Researcher: The target is V-type ATP synthase subunit F from a Thermoplasmata archaeon: MKIGCIGSEDMVTIMRLAGAAYCEVAGEGKNLEKQFDEMVEKVDLVVIEERYAEKIKDKILYFRLIHDKPVIVEVPGREEIEKEDTIRKIIIRAIGVDMGD

The starting minibinder is: SIRKKKKKKVKKKIEEFEKYFKENPDKPPSEEVKIKYKIYLWKDSIFNLVDLLEKLEKILKKDPNGEKFLKGVQEEIEFLMEKIKKLEEKLQ

Modelled complex:
């Protein structure tokens, strides 16, 4: 599984530690669009900060309508995350989805 | 583990669909086949997001700036689960 990321230098640092194969510090304008276009051809999952995703939101929207892969994850830039652990409940539900038949 | 076995099963199903499409390029898949394929693709994505989530949790113990990435990944997992539920309803 290949992970790509587009965001700030801080995000890039964190995502490299998490095992992202391709990380780009977000550019501006055409450079940002090019980064996204090239990234989606290389990876199974793209993580992009919301502030940069907003700048290319029409491109992302169109991409999601047409393509099922890669999955595009938009990460909020400034919100604090409640540490309430619902993660295990989500994992249990995902694993429990009937894959038999 | 159970998760690892289910992940492999999902990947095998995806490979079976893709082999069939490659071997039958002149036969467009039915709507039902498209829906089932899409469900498996999203299940695979959920397993990948769960793996990422666990790695980010380990990083957060050392760097609280990672907390926002946890929320984004959790929201995408929930979003995909809801999309799968809607597609499964169409198959009934």
């Amino acid at each position: 599984m290949k992970i790509g990321c587009i965001g700030s230098e801080d995000m890039v640092t964190i995502m490299r530690l998490a095992g992202a194969a391709y990380c780009e510090v977000a550019g501006e304008g055409k450079n940002l669009e090019k980064q996204f276009d090239e990234m989606v051809e290389k990876v199974d999952l793209v993580v992009i900060e919301e502030r940069y995703a907003e700048k290319i939101k029409d491109k992302i929207l169109y991409f999601r309508l047409i393509h099922d892969k890669p999955v595009i994850v938009e990460v909020p830039g400034r919100e604090e995350i409640e540490k309430e652990d619902t993660i295990r409940k989500i994992i249990i539900r995902a694993i429990g989805v009937d894959m038999g038949d | 583990s159970i998760r690892k076995k289910k992940k492999k099963k999902v990947k095998k199903k995806i490979e079976e669909f893709e082999k069939y499409f490659k071997e039958n390029p002149d036969k467009p898949p039915s709507e039902e086949v498209k829906i089932k394929y899409k469900i498996y693709l999203w299940k695979d994505s959920i397993f990948n997001l769960v793996d990422l989530l666990e790695k980010l949790e380990k990083i957060l113990k050392k760097d609280p700036n990672g907390e926002k990435f946890l929320k984004g990944v959790q929201e995408e997992i929930e979003f995909l689960m809801e999309k799968i539920k809607k597609l499964e309803e169409k198959l009934q």

Modeller: All structures and binding changes here are computed rather than measured, reflecting how a prediction judges each variant's interface.

Researcher: Tell me plainly whether I77E, in the binder's third helix, helps or harms binding.

Modeller: It is predicted to harm it, so the starting design stays. A hydrophobic side chain becomes a charged one, but neither design has a reliable placement on the target, so contacts cannot explain the loss.

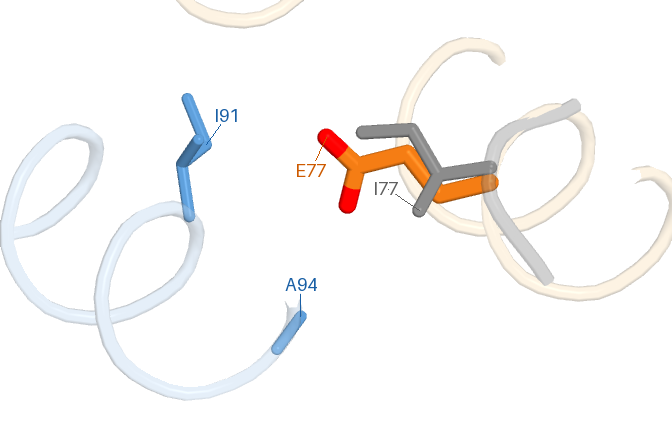
I77E near target I91 and A94, with the old binder laid onto the new pose, the old side chain gray, the new one orange and target residues blue. Only one of the repeated predictions is pictured each time, with dashes for its possible hydrogen bonds; a bond that most other predictions lack is treated as absent in the text.

Researcher: Would you expect G72A, in the same helix, to help the binder engage the target?

Modeller: Yes, I would expect it to help, and this becomes the best design so far. The binder now has a defined position, with A72 resting against target V75. Alanine favors a helix more than glycine does and adds a methyl group for hydrophobic contact; either could contribute.

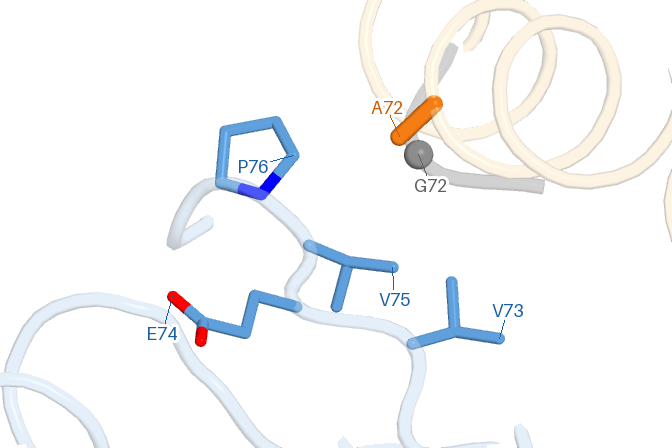
G72A beside target V73, E74, V75 and P76.

Researcher: Does adding D51L, in the second helix, make the binder stickier?

Modeller: No, it is predicted to be far less sticky, so D51 stays. The aspartate only grazes target M1, yet with leucine the binder's placement becomes uncertain. That faint contact does not explain so large a loss.

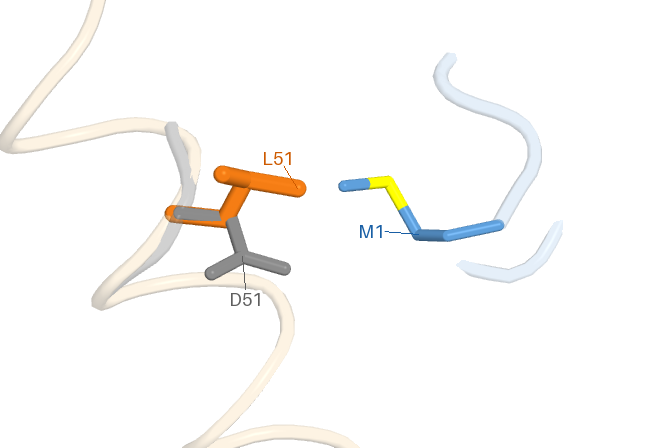
D51L laid onto the earlier design's pose, near target M1.

Researcher: What happens to binding with L41V, also in the second helix?

Modeller: Predicted binding goes up, making this the best design so far. Leucine only brushes target D68 and K69, whereas the shorter valine nestles against both. The binder shifts: its L49 meets target V71, its L52 meets target L45, and its E18 replaces its D44 in a salt bridge with target K69. The smaller side chain may let the whole helix sit better.

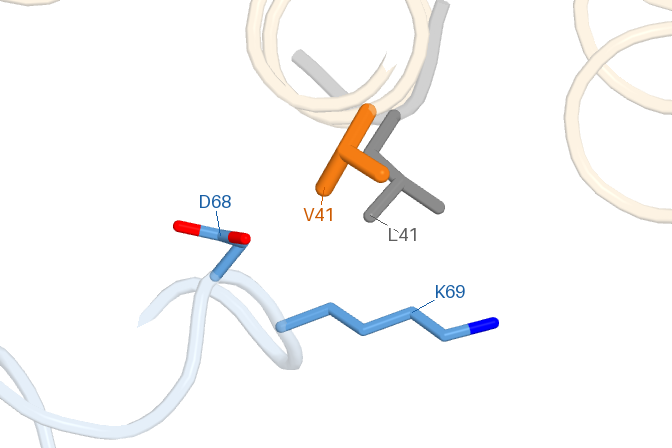
L41V beside target D68 and K69.

Researcher: How should E18F, in the first helix, rank against the best design so far?

Modeller: Far below it in predicted binding, so E18 stays. Phenylalanine cannot form glutamate's salt bridge with target K69, and no dependable arrangement emerges. That suggests the charge pair helps position the binder.

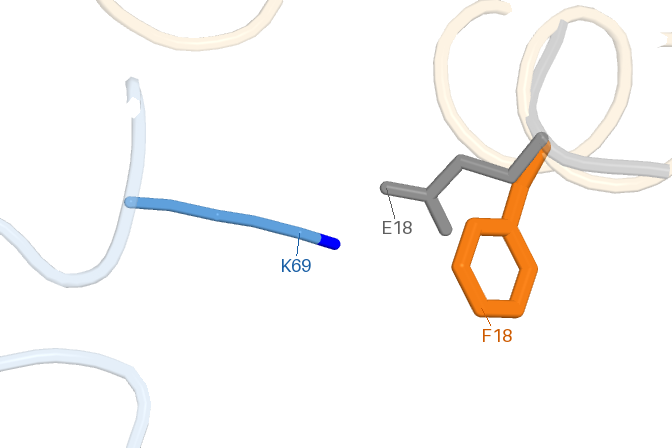
E18F laid onto the earlier design's pose, near target K69.

Researcher: What consequence does E76L, in the third helix, have for binding?

Modeller: Modelled binding becomes much weaker, and the replacement is dropped. The glutamate lies against target V71 and V73; with leucine, the binder has no clear placement. Those hydrophobic neighbors might seem to suit leucine, so the contacts leave this result unexplained.

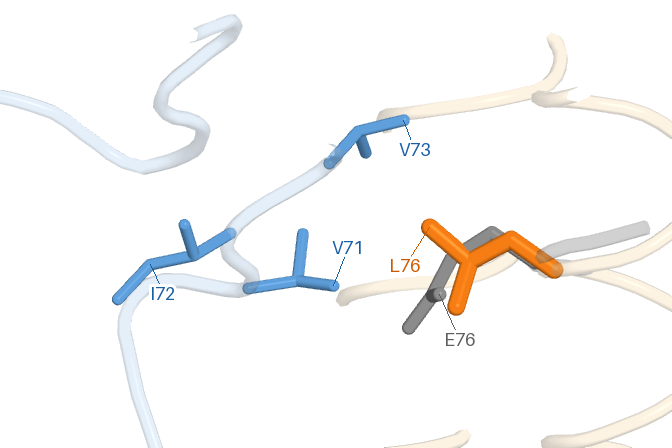
E76L laid onto the earlier design's pose, near target V71, I72 and V73.

Researcher: Does L60Q, in the loop after the second helix, help or harm?

Modeller: It harms predicted binding greatly, so L60 stays. Leucine sits against target I14, while the polar glutamine finds no consistent partner. The binder shifts, gaining contacts with target A94, I95 and V97 but losing the salt bridge from its D63 to target R78. Leucine probably gives this loop a hydrophobic anchor.

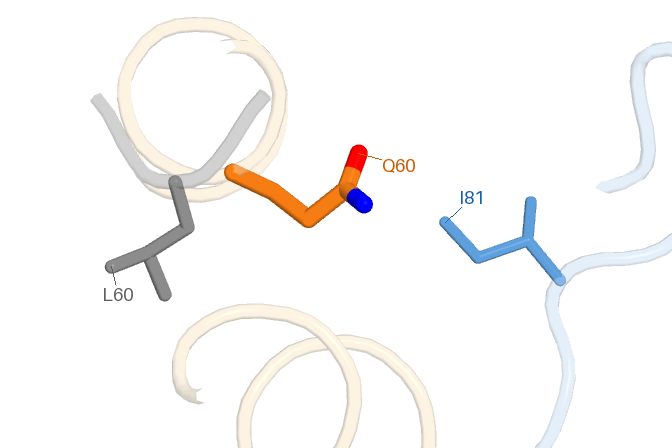
L60Q near target I81, with the old binder laid onto the new pose.

Researcher: Would you expect A72V, in the third helix, to help engagement?

Modeller: No, I would expect it to hinder engagement severely, so A72 stays. Alanine fits against target V75, but valine only skims target V73 through P76. Binder K68 gains contacts with target P76 and I81, while binder L49 loses target V71 and binder E76 loses target V73. With alanine beating both glycine and valine, there seems to be room for a methyl group and little more.

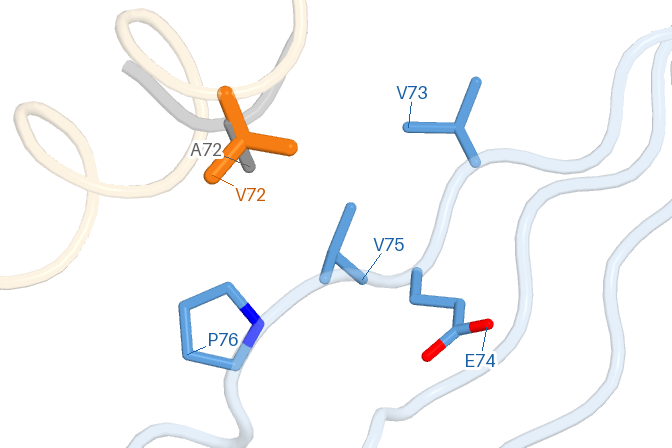
A72V beside target V73, E74, V75 and P76.

Researcher: Does L49W, in the second helix, make the binder stickier?

Modeller: No, far less sticky in the prediction, so L49 stays. Leucine fits against L45 and V71 on the target's strands, whereas tryptophan leaves the docking uncertain. Its large, rigid rings are probably too bulky for that patch.

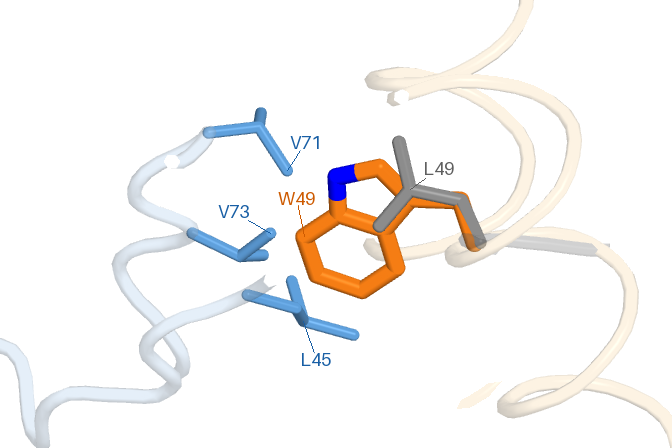
L49W laid onto the earlier design's pose, near target L45, V71 and V73.

Researcher: What happens to binding with N65S, early in the third helix?

Modeller: It is predicted to fall sharply, so N65 stays. Asparagine rests on target I81; serine instead forms a hydrogen bond to target R78, and binder L49 loses its contact with target V71. The new bond apparently does not make up for the lost packing.

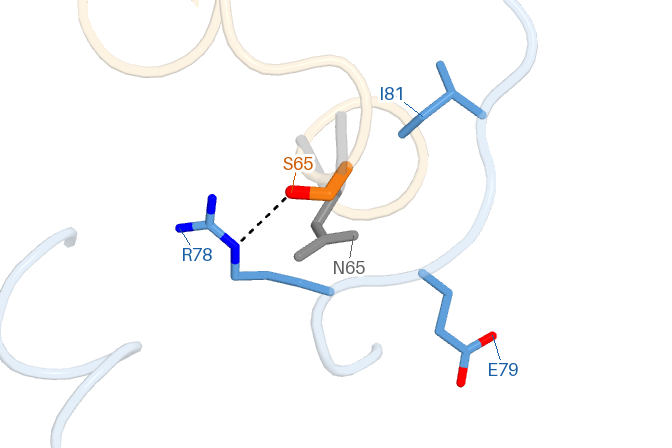
N65S near target R78, E79 and I81, with the old binder laid onto the new pose.

Researcher: Where should I59T, at the end of the second helix, rank?

Modeller: Far below the best design so far in computed binding, so I59 stays. Isoleucine lies against L17 and A18 on a target helix, and with threonine the binder's position becomes doubtful. A smaller, more polar side chain probably covers that hydrophobic surface poorly.

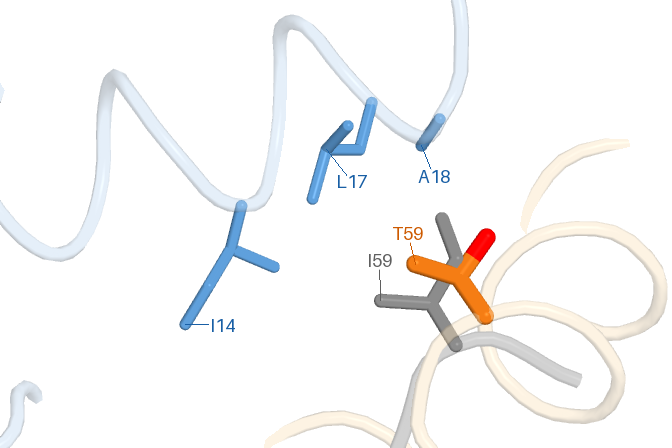
I59T laid onto the earlier design's pose, near target I14, L17 and A18.

Researcher: What consequence do K55R in the second helix and E89K in the third have together?

Modeller: Predicted binding becomes stronger, and both carry forward in the best design so far. Arginine keeps lysine's packing against target A18 and adds a hydrogen bond to its backbone. The binder shifts, and its L56 loses contact with that alanine. Binder position 89 has no lasting target contact before or after. The hydrogen bond is a plausible cause, but neither replacement appears alone, so neither can take the credit.

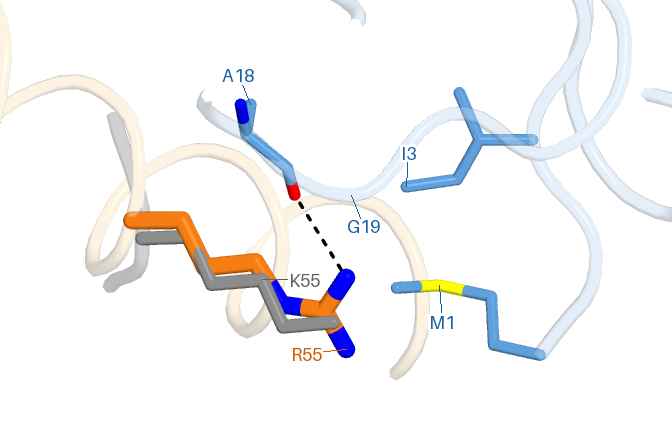
K55R beside target M1, I3, A18 and G19.

Researcher: Tell me plainly whether F69I, in the third helix, helps or harms.

Modeller: It is predicted to help, giving the best design so far. Phenylalanine contacts target M11, M15 and V75; isoleucine keeps M11 and V75 as the binder shifts. A more compact hydrophobic side chain may fit better between the target's helix and strand, even without reaching M15.

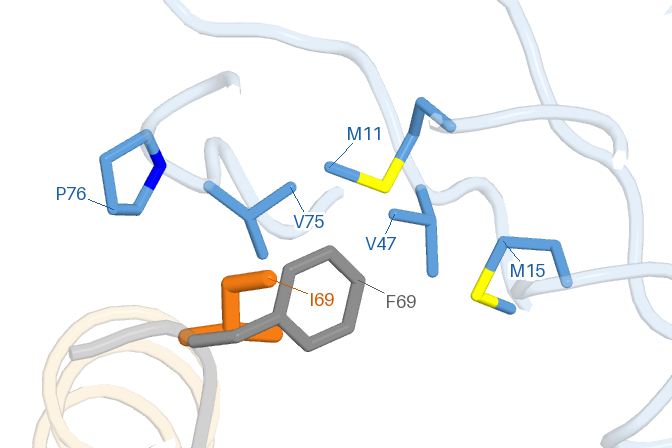
F69I among target M11, M15, V47, V75 and P76.

Researcher: Would you expect K6L, in the first helix, to help engagement?

Modeller: No, it is expected to hinder engagement, so K6 stays. Neither lysine nor leucine touches the target consistently, so the contacts offer no explanation.

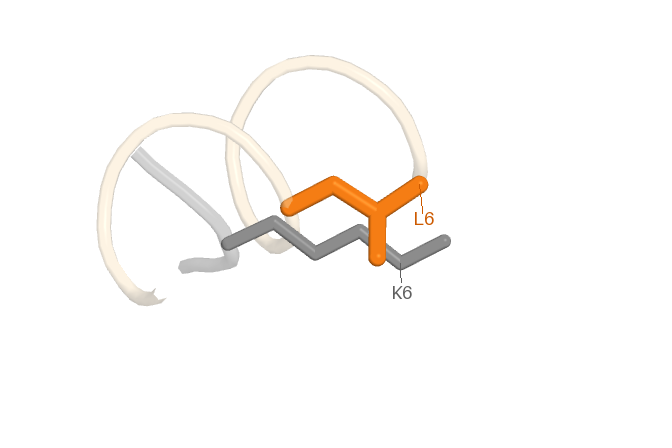
K6L, with no target residue close enough to be drawn.

Researcher: Does R55D, in the second helix, make the binder stickier?

Modeller: No, it is modelled as far less sticky, so R55 stays. Aspartate hardly reaches target A18 and loses the backbone hydrogen bond, although the binder shifts and its L56 regains that alanine. Lysine and arginine both pack there, suggesting that length, positive charge or both matter.

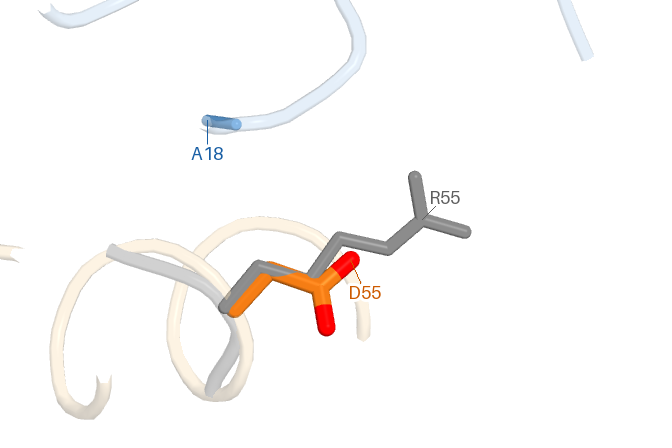
R55D near target A18, with the old binder laid onto the new pose.

Researcher: What happens to binding with W42H, in the second helix?

Modeller: Predicted binding stays about the same, and W42 is retained. Both rings only brush target D68, while binder K38 goes from packing against that aspartate to forming a salt bridge with it. The choice of ring seems to matter little at this edge.

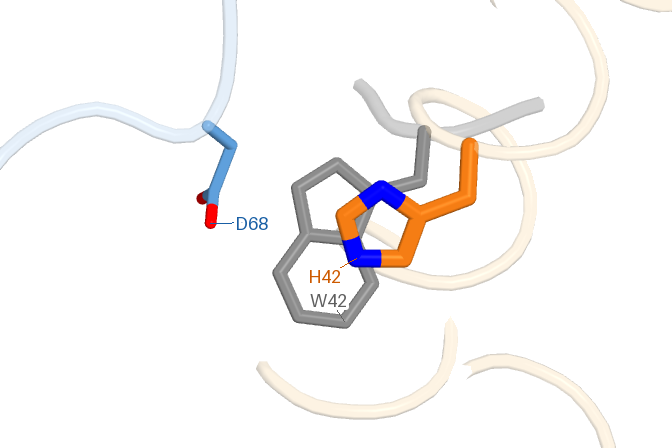
W42H beside target D68.

Researcher: Which design is best overall?

Modeller: The one carrying L41V, K55R, F69I, G72A and E89K. It is predicted to bind far better than the start, with a confidently modelled interface: SIRKKKKKKVKKKIEEFEKYFKENPDKPPSEEVKIKYKIYVWKDSIFNLVDLLERLEKILKKDPNGEKILKAVQEEIEFLMEKIKKLEKKLQ

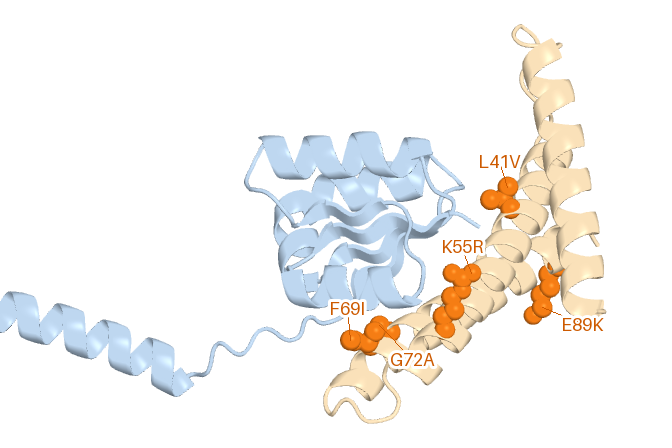
The whole final complex, with the target pale blue, the binder pale orange and side chains that differ from the start as orange spheres.

Researcher: What does this target want from a binder?

Modeller: The predictions favor hydrophobic side chains of well-matched size. Binder L49 and L52 cover the target's L45 and V71 patch, binder I59 and L60 cover target I14, L17 and A18, and binder I69 spans target M11 and V75. Alanine suits binder position 72, and valine suits 41.

Around that core, they favor binder E18 paired with target K69 and a long hydrogen bond donor at binder position 55, reaching target A18. Salt bridges also join binder K11 to target D44 and binder D63 to target R78, though neither binder position is varied.

They disfavor extra bulk at binder positions 49 and 72, polar replacements at 59 and 60, aspartate at 55 and serine at 65. For less clear reasons, they also disfavor glutamate at 77 and leucine in place of the binder's charged K6, D51 or E76.